# Mutating a minibinder against a lactoylglutathione lyase family enzyme

The target is a catechol 2,3-dioxygenase-like enzyme of the lactoylglutathione lyase family, from Pseudomonadota. Its site consists mostly of loops and strands, and faces helices 1 and 3 of a 64-residue minibinder.

Target sequence, possibly one domain of the enzyme: MISLSKTITLGISLMLWLVTSATATGESSMRPDPLAQIRAEHVMISTGDYEGTLAWYEEILGFRVIHEWTVPDFADTRLAYMALNGFVIEVVGTPKAFQERQTPPDLGTALSDRGFGHLAFLAADVDAVATELERRGVVLLVPPTSFPASGRRLIFIRDNNGNMIEFLTPLSAYDTVDRHVKSTP

Starting binder: MFTKKELRIYGDMSMFQSMLISAMEDEEDKKEMKKYKERFLKAKNLEEAVKVNREFFDFFESRQ

Predicted starting complex, target first:
């Protein structure tokens, strides 16, 4: 049986492994690799509560609407791009009711739920982020906790639609602060 | 005691706890984590659940 510490480490380490593996495979050519130029641009959120989703991301996370539109053949569907620090959330809303994302009944069911698992944000100080989110009325699913195997200190929350969101600070960020403090006479 | 939205949050916390318990290799630490989970499952409202959830993660972190 694979332990969950190794399973959580495996999930987080898969992301770290992919980055490490990419650097190991590159042979530079005479022309740029067009895949080397790509950047994460947005993720999409499907919702039955368009206005509430815009409000949640504006009020809780500080996103701002930068563009809204509709689709002529689907007049009851509203779409928005919301931006924060160069990253975009695409909100796709219909007035039809959506089921909120449900918590799986057990670990086996949770691991069987394929697809993108959660959105993660880099934070300079995840503890400060956690404090501010709690002040804004957000409950932390995972309070600030360090995971040495992944090299991250992190939290988890859910948005108003039940989407899982992570905030993290690399543990290496604390080494720099410690060296500065210790080197001061 | 729990609203519908609070039950979802409570269930999410429970899932993370179960995942970390399953991942704990040390059997005595696993037993201790299960005691926190038992207290968590007896929470009468979200405030109690949040308090025990914090204690669960504080214990987990101390054992790494």
């Amino acid at each position: 049986m694979i332990s969950l510490s190794k399973t959580i480490t495996l999930g987080i380490s898969l992301m770290l492994w992919l980055v490490t593996s990419a650097t190991a495979t590159g042979e530079s050519s005479m022309r740029p690799d067009p895949l080397a130029q790509i950047r994460a641009e947005h993720v999409m959120i499907s919702t039955g509560d368009y206005e509430g989703t815009l409000a949640w991301y504006e009020e809780i996370l500080g996103f701002r609407v930068i563009h809204e539109w509709t689709v002529p053949d689907f007049a009851d569907t509203r779409l928005a791009y919301m931006a924060l620090n160069g990253f975009v959330i695409e909100v796709v809303g219909t007035p039809k009711a959506f089921q909120e994302r449900q918590t799986p009944p057990d670990l086996g069911t949770a691991l069987s739920d394929r697809g993108f698992g959660h959105l993660a944000f880099l934070a300079a100080d995840v503890d400060a982020v956690a404090t501010e989110l709690e002040r804004r009325g957000v409950v932390l699913l995972v309070p600030p906790t360090s995971f040495p195997a992944s090299g991250r200190r992190l939290i988890f929350i859910r948005d108003n639609n039940g989407n899982m969101i992570e905030f993290l600070t690399p543990l290496s960020a604390y080494d720099t602060v410690d060296r500065h403090v210790k080197s001061t006479p | 005691m729990f609203t519908k939205k609070e039950l979802r949050i409570y269930g999410d916390m429970s899932m993370f706890q179960s995942m970390l318990i399953s991942a704990m290799e040390d059997e005595e630490d696993k037993k201790e984590m299960k005691k926190y989970k038992e207290r968590f499952l007896k929470a009468k409202n979200l405030e109690e659940a949040v308090k025990v959830n914090r204690e669960f993660f504080d214990f987990f972190e101390s054992r790494q």

All structures and outcomes here are computed rather than measured. Each design is compared with the parent sequence, the best so far, and every mutation is in the binder.

## Design 1

Problem: What follows from R8->Q in helix 1 and E61->D in helix 3?

Solution: The modelled interface improves, and both mutations carry forward. Q8 gives up a salt bridge with target E100, keeps its backbone hydrogen bond to T103 and adds a bond to the R101 backbone. It also removes a positive charge beside target R158, plausibly easing repulsion. D61 loses a hydrogen bond to the target's S146 side chain but retains the R153 salt bridge. Neither mutation can be credited alone.

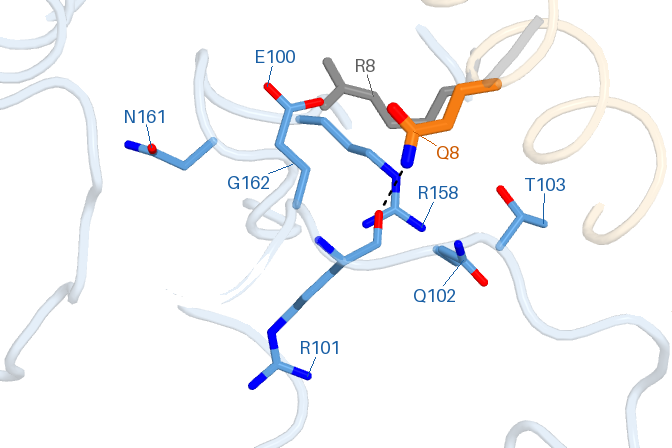
R8->Q near target E100, R101, T103 and R158, with the old side chain gray, the new one orange and target residues blue. Dashes in these pictures mark polar contacts in a single prediction; the text goes by what most predictions agree on, which may be fewer bonds.

## Design 2

Problem: How do I9->L in helix 1 and K30->R in helix 2 fare?

Solution: Predicted affinity is higher, and both join the parent sequence. I9 rests against target V139, whereas L9 also reaches L141. Position 30 has no steady target contact either way, so leucine's fit to this hydrophobic patch is the likelier, though unproven, cause.

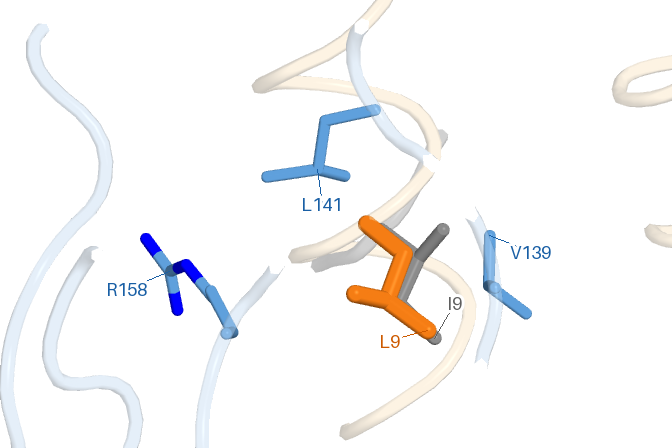
I9->L beside target V139, L141 and R158.

## Design 3

Problem: What happens with F16->V in helix 1 and F57->L in helix 3?

Solution: The pair is predicted to destabilize the complex greatly. In the parent sequence, F16 nestles among target L141, V142, F156 and M164, while F57 covers V142, P143 and T145. Smaller side chains may leave these surfaces underfilled, but this design cannot be placed reliably, so its contacts are unknown.

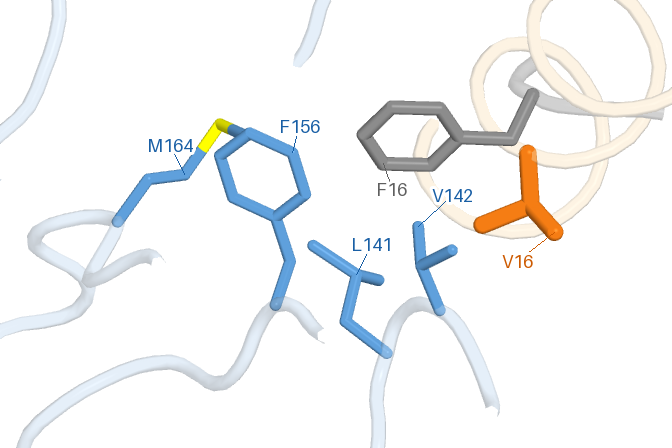
F16->V among target L141, V142, F156 and M164.

## Design 4

Problem: Helix 1 receives F16->L and L20->Q. What is the effect?

Solution: Predicted affinity is lower. L16 keeps target L141 and V142 but loses F156 and M164. Q20 still meets target F147, now setting a polar amide against the ring. Either change could weaken hydrophobic packing.

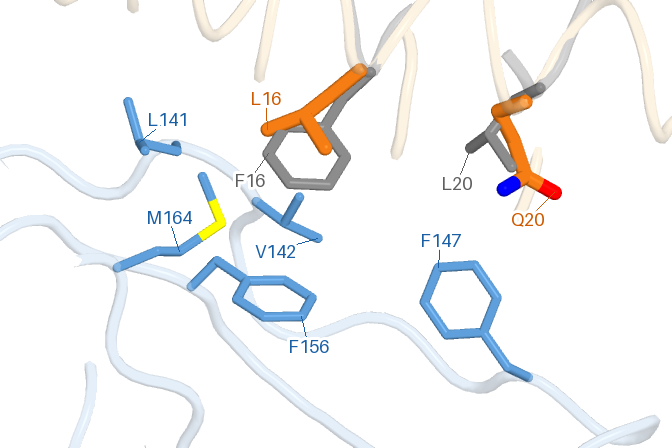
F16->L and L20->Q with target L141, V142, F147, F156 and M164.

## Design 5

Problem: What do F16->Y and M19->I, both in helix 1, do?

Solution: The modelled interface deteriorates. Y16 holds target V142 and M164 but loses L141 and F156, perhaps because its hydroxyl suits this nonpolar pocket poorly. I19 touches target L107 as methionine does, although it may still share the cost.

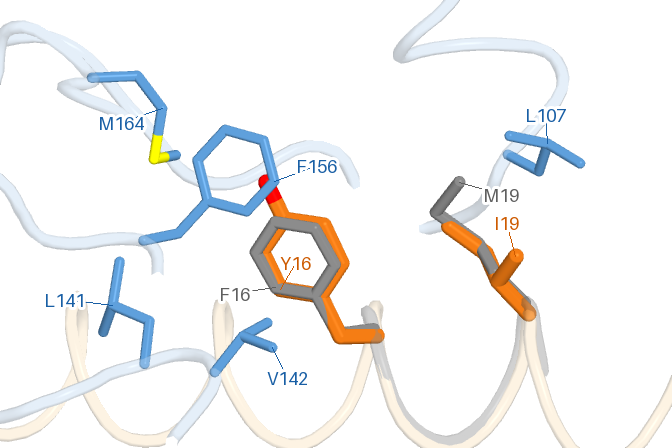
F16->Y and M19->I with target L107, L141, V142, F156 and M164.

## Design 6

Problem: How does the complex respond to K5->R in helix 1 and N53->Q in helix 3?

Solution: This design is far inferior by the score. K5 only grazes target N160, while R5 hydrogen-bonds to the D159 backbone. The longer Q53 preserves asparagine's bond to the target's L141 backbone. These contacts do not explain the large decline.

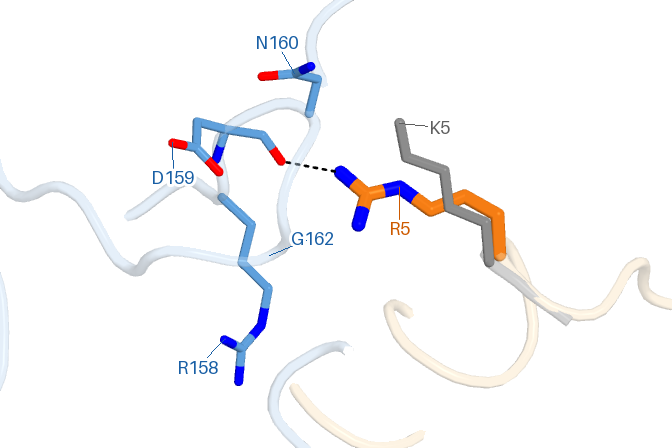
K5->R near target R158, D159 and N160.

## Design 7

Problem: What results from L9->I and F16->M in helix 1?

Solution: Together they are predicted to be harmful. I9 merely brushes target V139 and L141, where leucine packs. M16 retains target V142, F156 and M164 but loses L141, and binder D12 gains contact with target T103. Since position 9 reverts at the same time, methionine's own effect is uncertain.

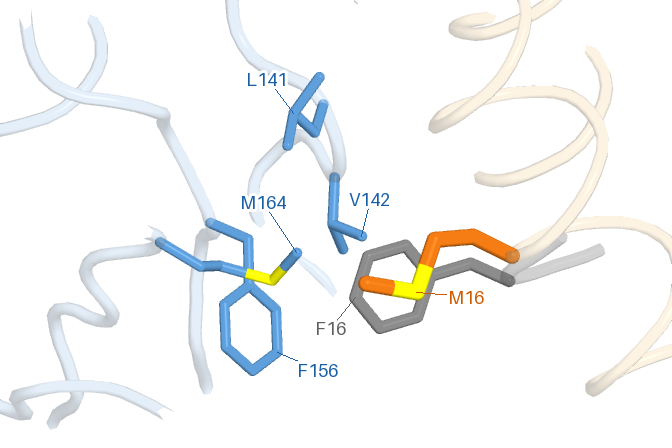
F16->M among target L141, V142, F156 and M164.

## Design 8

Problem: Helix 1 takes D12->V and F16->I. How does the design compare?

Solution: Predicted affinity is much lower, and no dependable binding geometry emerges. In the parent sequence, D12 hydrogen-bonds to target T103, lies against L141 and forms a salt bridge with R158. Valine's side chain can make neither polar interaction, and isoleucine lacks the broad ring of F16. Both losses may matter.

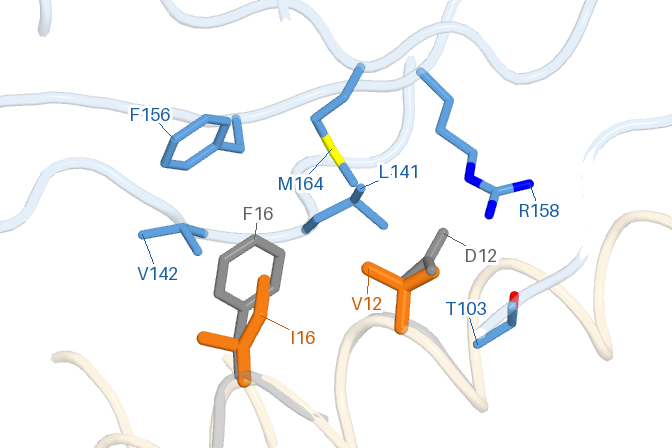
D12->V and F16->I, laid onto the parent sequence's pose, with target T103, L141, F156 and R158.

## Design 9

Problem: What comes of K4->R in helix 1 and R54->E in helix 3?

Solution: The mutations are predicted to destabilize the complex. K4 forms a salt bridge with target E100, but R4 finds no lasting partner. E54 replaces the salt bridge to target E134 with neighbouring negative charges. These electrostatic costs seem to outweigh new packing between binder D12 and target T103.

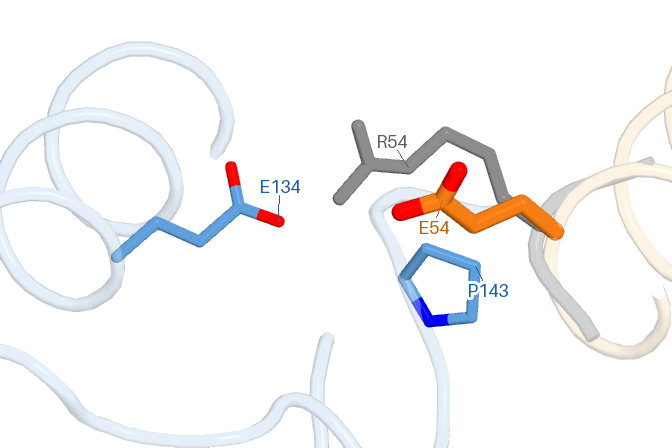
R54->E beside target E134 and P143.

## Design 10

Problem: How do D12->L in helix 1 and F57->N in helix 3 perform?

Solution: They are predicted to be very harmful, and the binder's placement becomes uncertain. Leucine removes the charge paired with target R158, while asparagine removes the ring covering target V142, P143 and T145. Each plausibly mismatches its surroundings, but their effects cannot be separated.

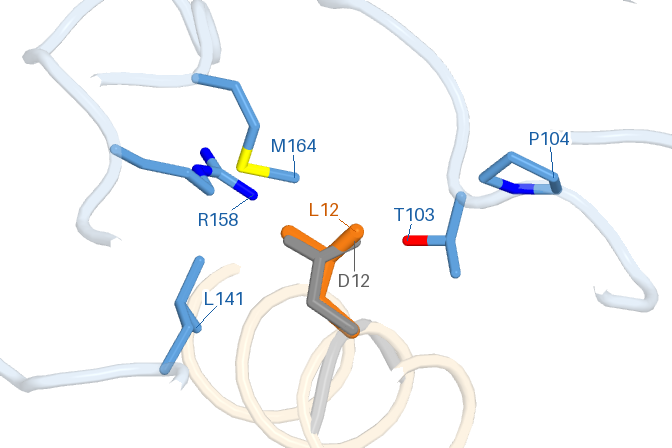
D12->L near target T103, L141 and R158.

## Design 11

Problem: What is the outcome of R54->F and F60->K in helix 3?

Solution: The design is inferior by the score. F54 trades the salt bridge with target E134 for packing against P143 and P185. F60 lies on target T145 and F147; K60 still touches F147 and hydrogen-bonds to T145 and the S146 backbone. The new contacts apparently fail to repay those surrendered.

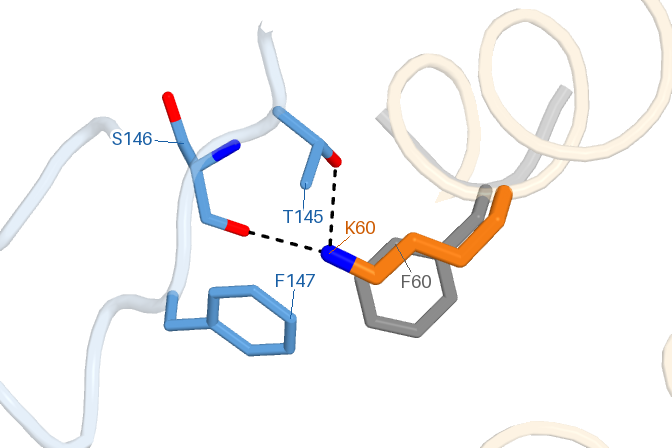
F60->K beside target T145, S146 and F147.

## Design 12

Problem: F16->M in helix 1 is paired with D61->R in helix 3. What follows?

Solution: Predicted affinity is far lower, with no trustworthy arrangement of the two chains. Methionine replaces the ring in the pocket by target F156, and arginine reverses the charge that pairs with target R153. Design 7 carries M16 with a smaller penalty, which casts suspicion on R61 without isolating it.

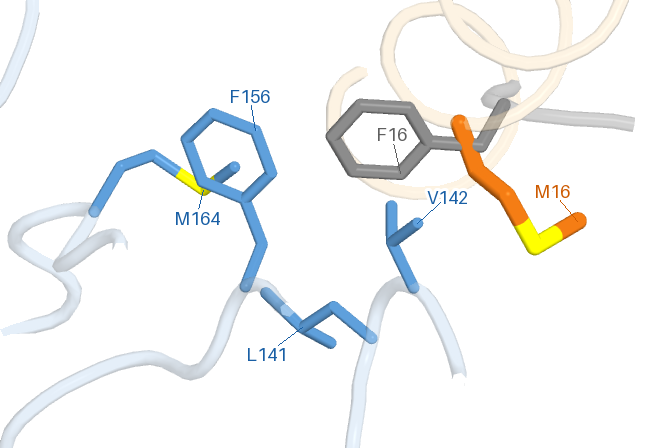
F16->M with target L141, V142, F156 and M164.

## Design 13

Problem: What do F16->W in helix 1 and R63->V in helix 3 bring?

Solution: The pair is predicted to be harmless but no real gain, so the parent sequence stays. W16 contacts target V142 and F156, losing L141 and M164. Position 63 has no steady contact before or after. A larger aromatic surface may compensate for the lost partners.

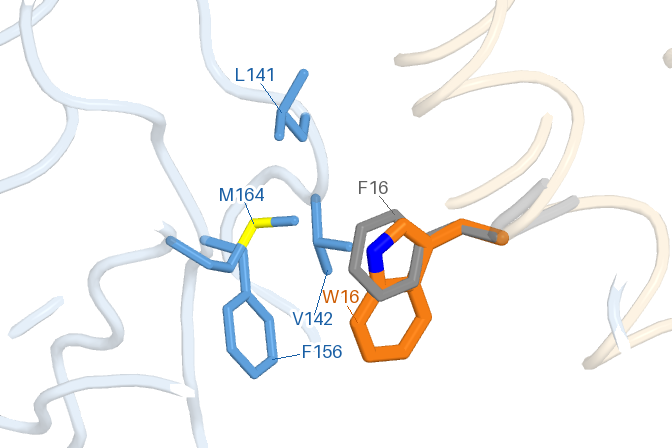
F16->W among target L141, V142, F156 and M164.

## Design 14

Problem: What happens when L9->I in helix 1 accompanies D61->R in helix 3?

Solution: The modelled interface deteriorates sharply. I9 keeps target V139 and L141 this time. R61 stays on target T145 and bonds to the P144 backbone, but loses the R153 salt bridge and the S146 backbone bond. Binder Q64 shifts from target P148 to that backbone. Both designs containing R61 fare very poorly, suggesting that a positive charge is unwelcome here.

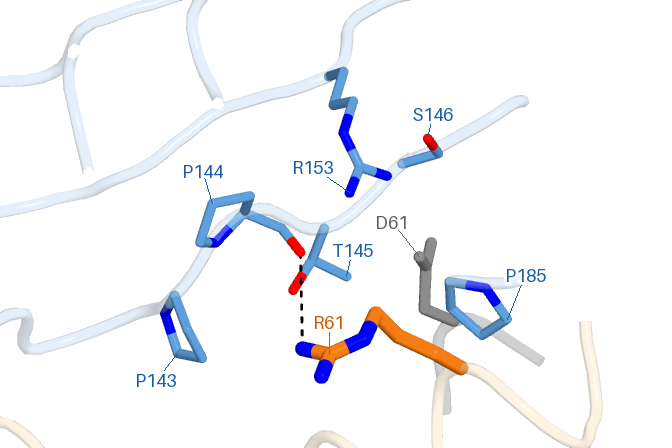
D61->R near target P144, T145, S146 and R153.

## Design 15

Problem: Helix 1 receives M15->N and S22->D. What is the result?

Solution: The mutations are predicted to stabilize the complex, and both enter the parent sequence. M15 leans on target P104, whereas N15 hydrogen-bonds to its backbone. Position 22 makes no steady target contact in either form. A short amide may suit this loop's available backbone, though D22 could contribute indirectly.

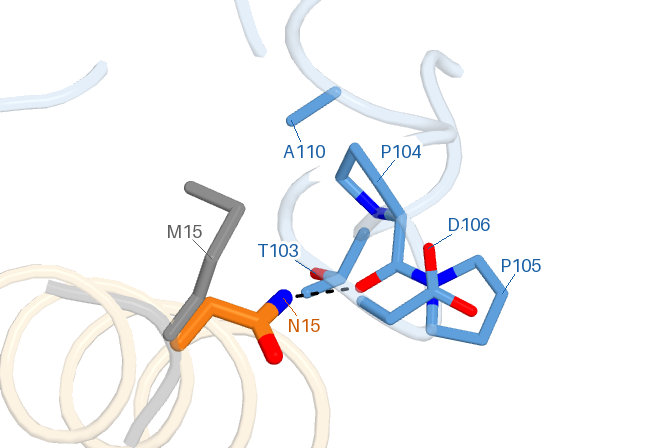
M15->N near target T103, P104, P105 and D106.

## Design 16

Problem: How do N53->F and R54->Q in helix 3 fare?

Solution: Predicted affinity is much lower, and the binder has no reliably modelled position. Phenylalanine cannot reproduce the side-chain chemistry of N53, which hydrogen-bonds to the target's L141 backbone, and neutral glutamine cannot form the salt bridge with target E134. Either loss could be responsible.

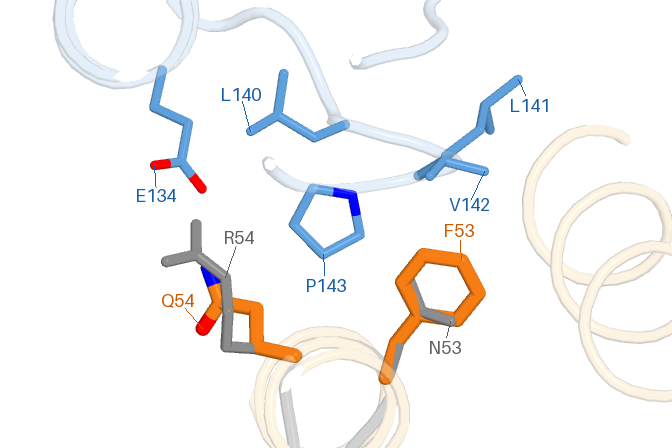
N53->F and R54->Q, laid onto the parent sequence's pose, with target E134, L141 and P143.

## What the target wants

Design 15 is the best overall and is far superior to the starting binder by the score. It carries R8->Q, I9->L, M15->N, S22->D, K30->R and E61->D, and its interface is predicted with confidence.

Final binder: MFTKKELQLYGDMSNFQSMLIDAMEDEEDRKEMKKYKERFLKAKNLEEAVKVNREFFDFFDSRQ

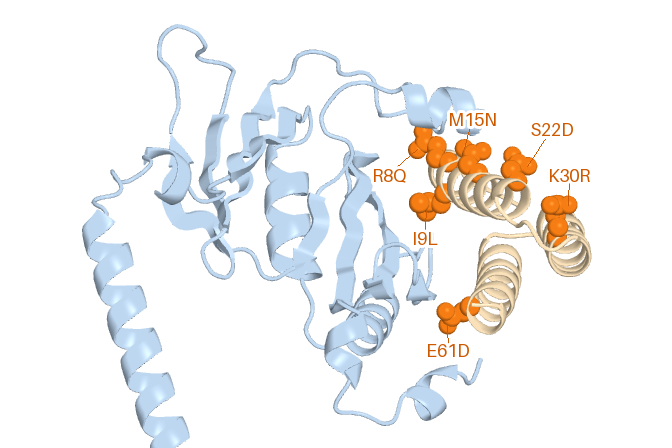
The final complex, with the target pale blue, the binder pale orange and side chains that differ from the start as orange spheres.

The predictions favor a hydrophobic centre. Binder L9 and M13 meet target L141, and F16 occupies the pocket of target L141, V142, F156 and M164, where tryptophan also appears tolerable. Binder F57, F60 and L20 cover the target stretch from V142 to F147.

Around that centre they favor complementary charges: binder D12 with target R158, binder D61 with target R153, and binder R54 with target E134. Neutral amides appear to suit binder positions 8, 15 and 53, with N15 and N53 bonding to the target's backbone.

Because the mutations come in pairs, advice on single positions is inference. The predictions argue against shrinking the rings at binder positions 16 and 57, placing tyrosine at 16, making 12 hydrophobic, replacing N53, removing the positive charge at 54 or introducing one at 61.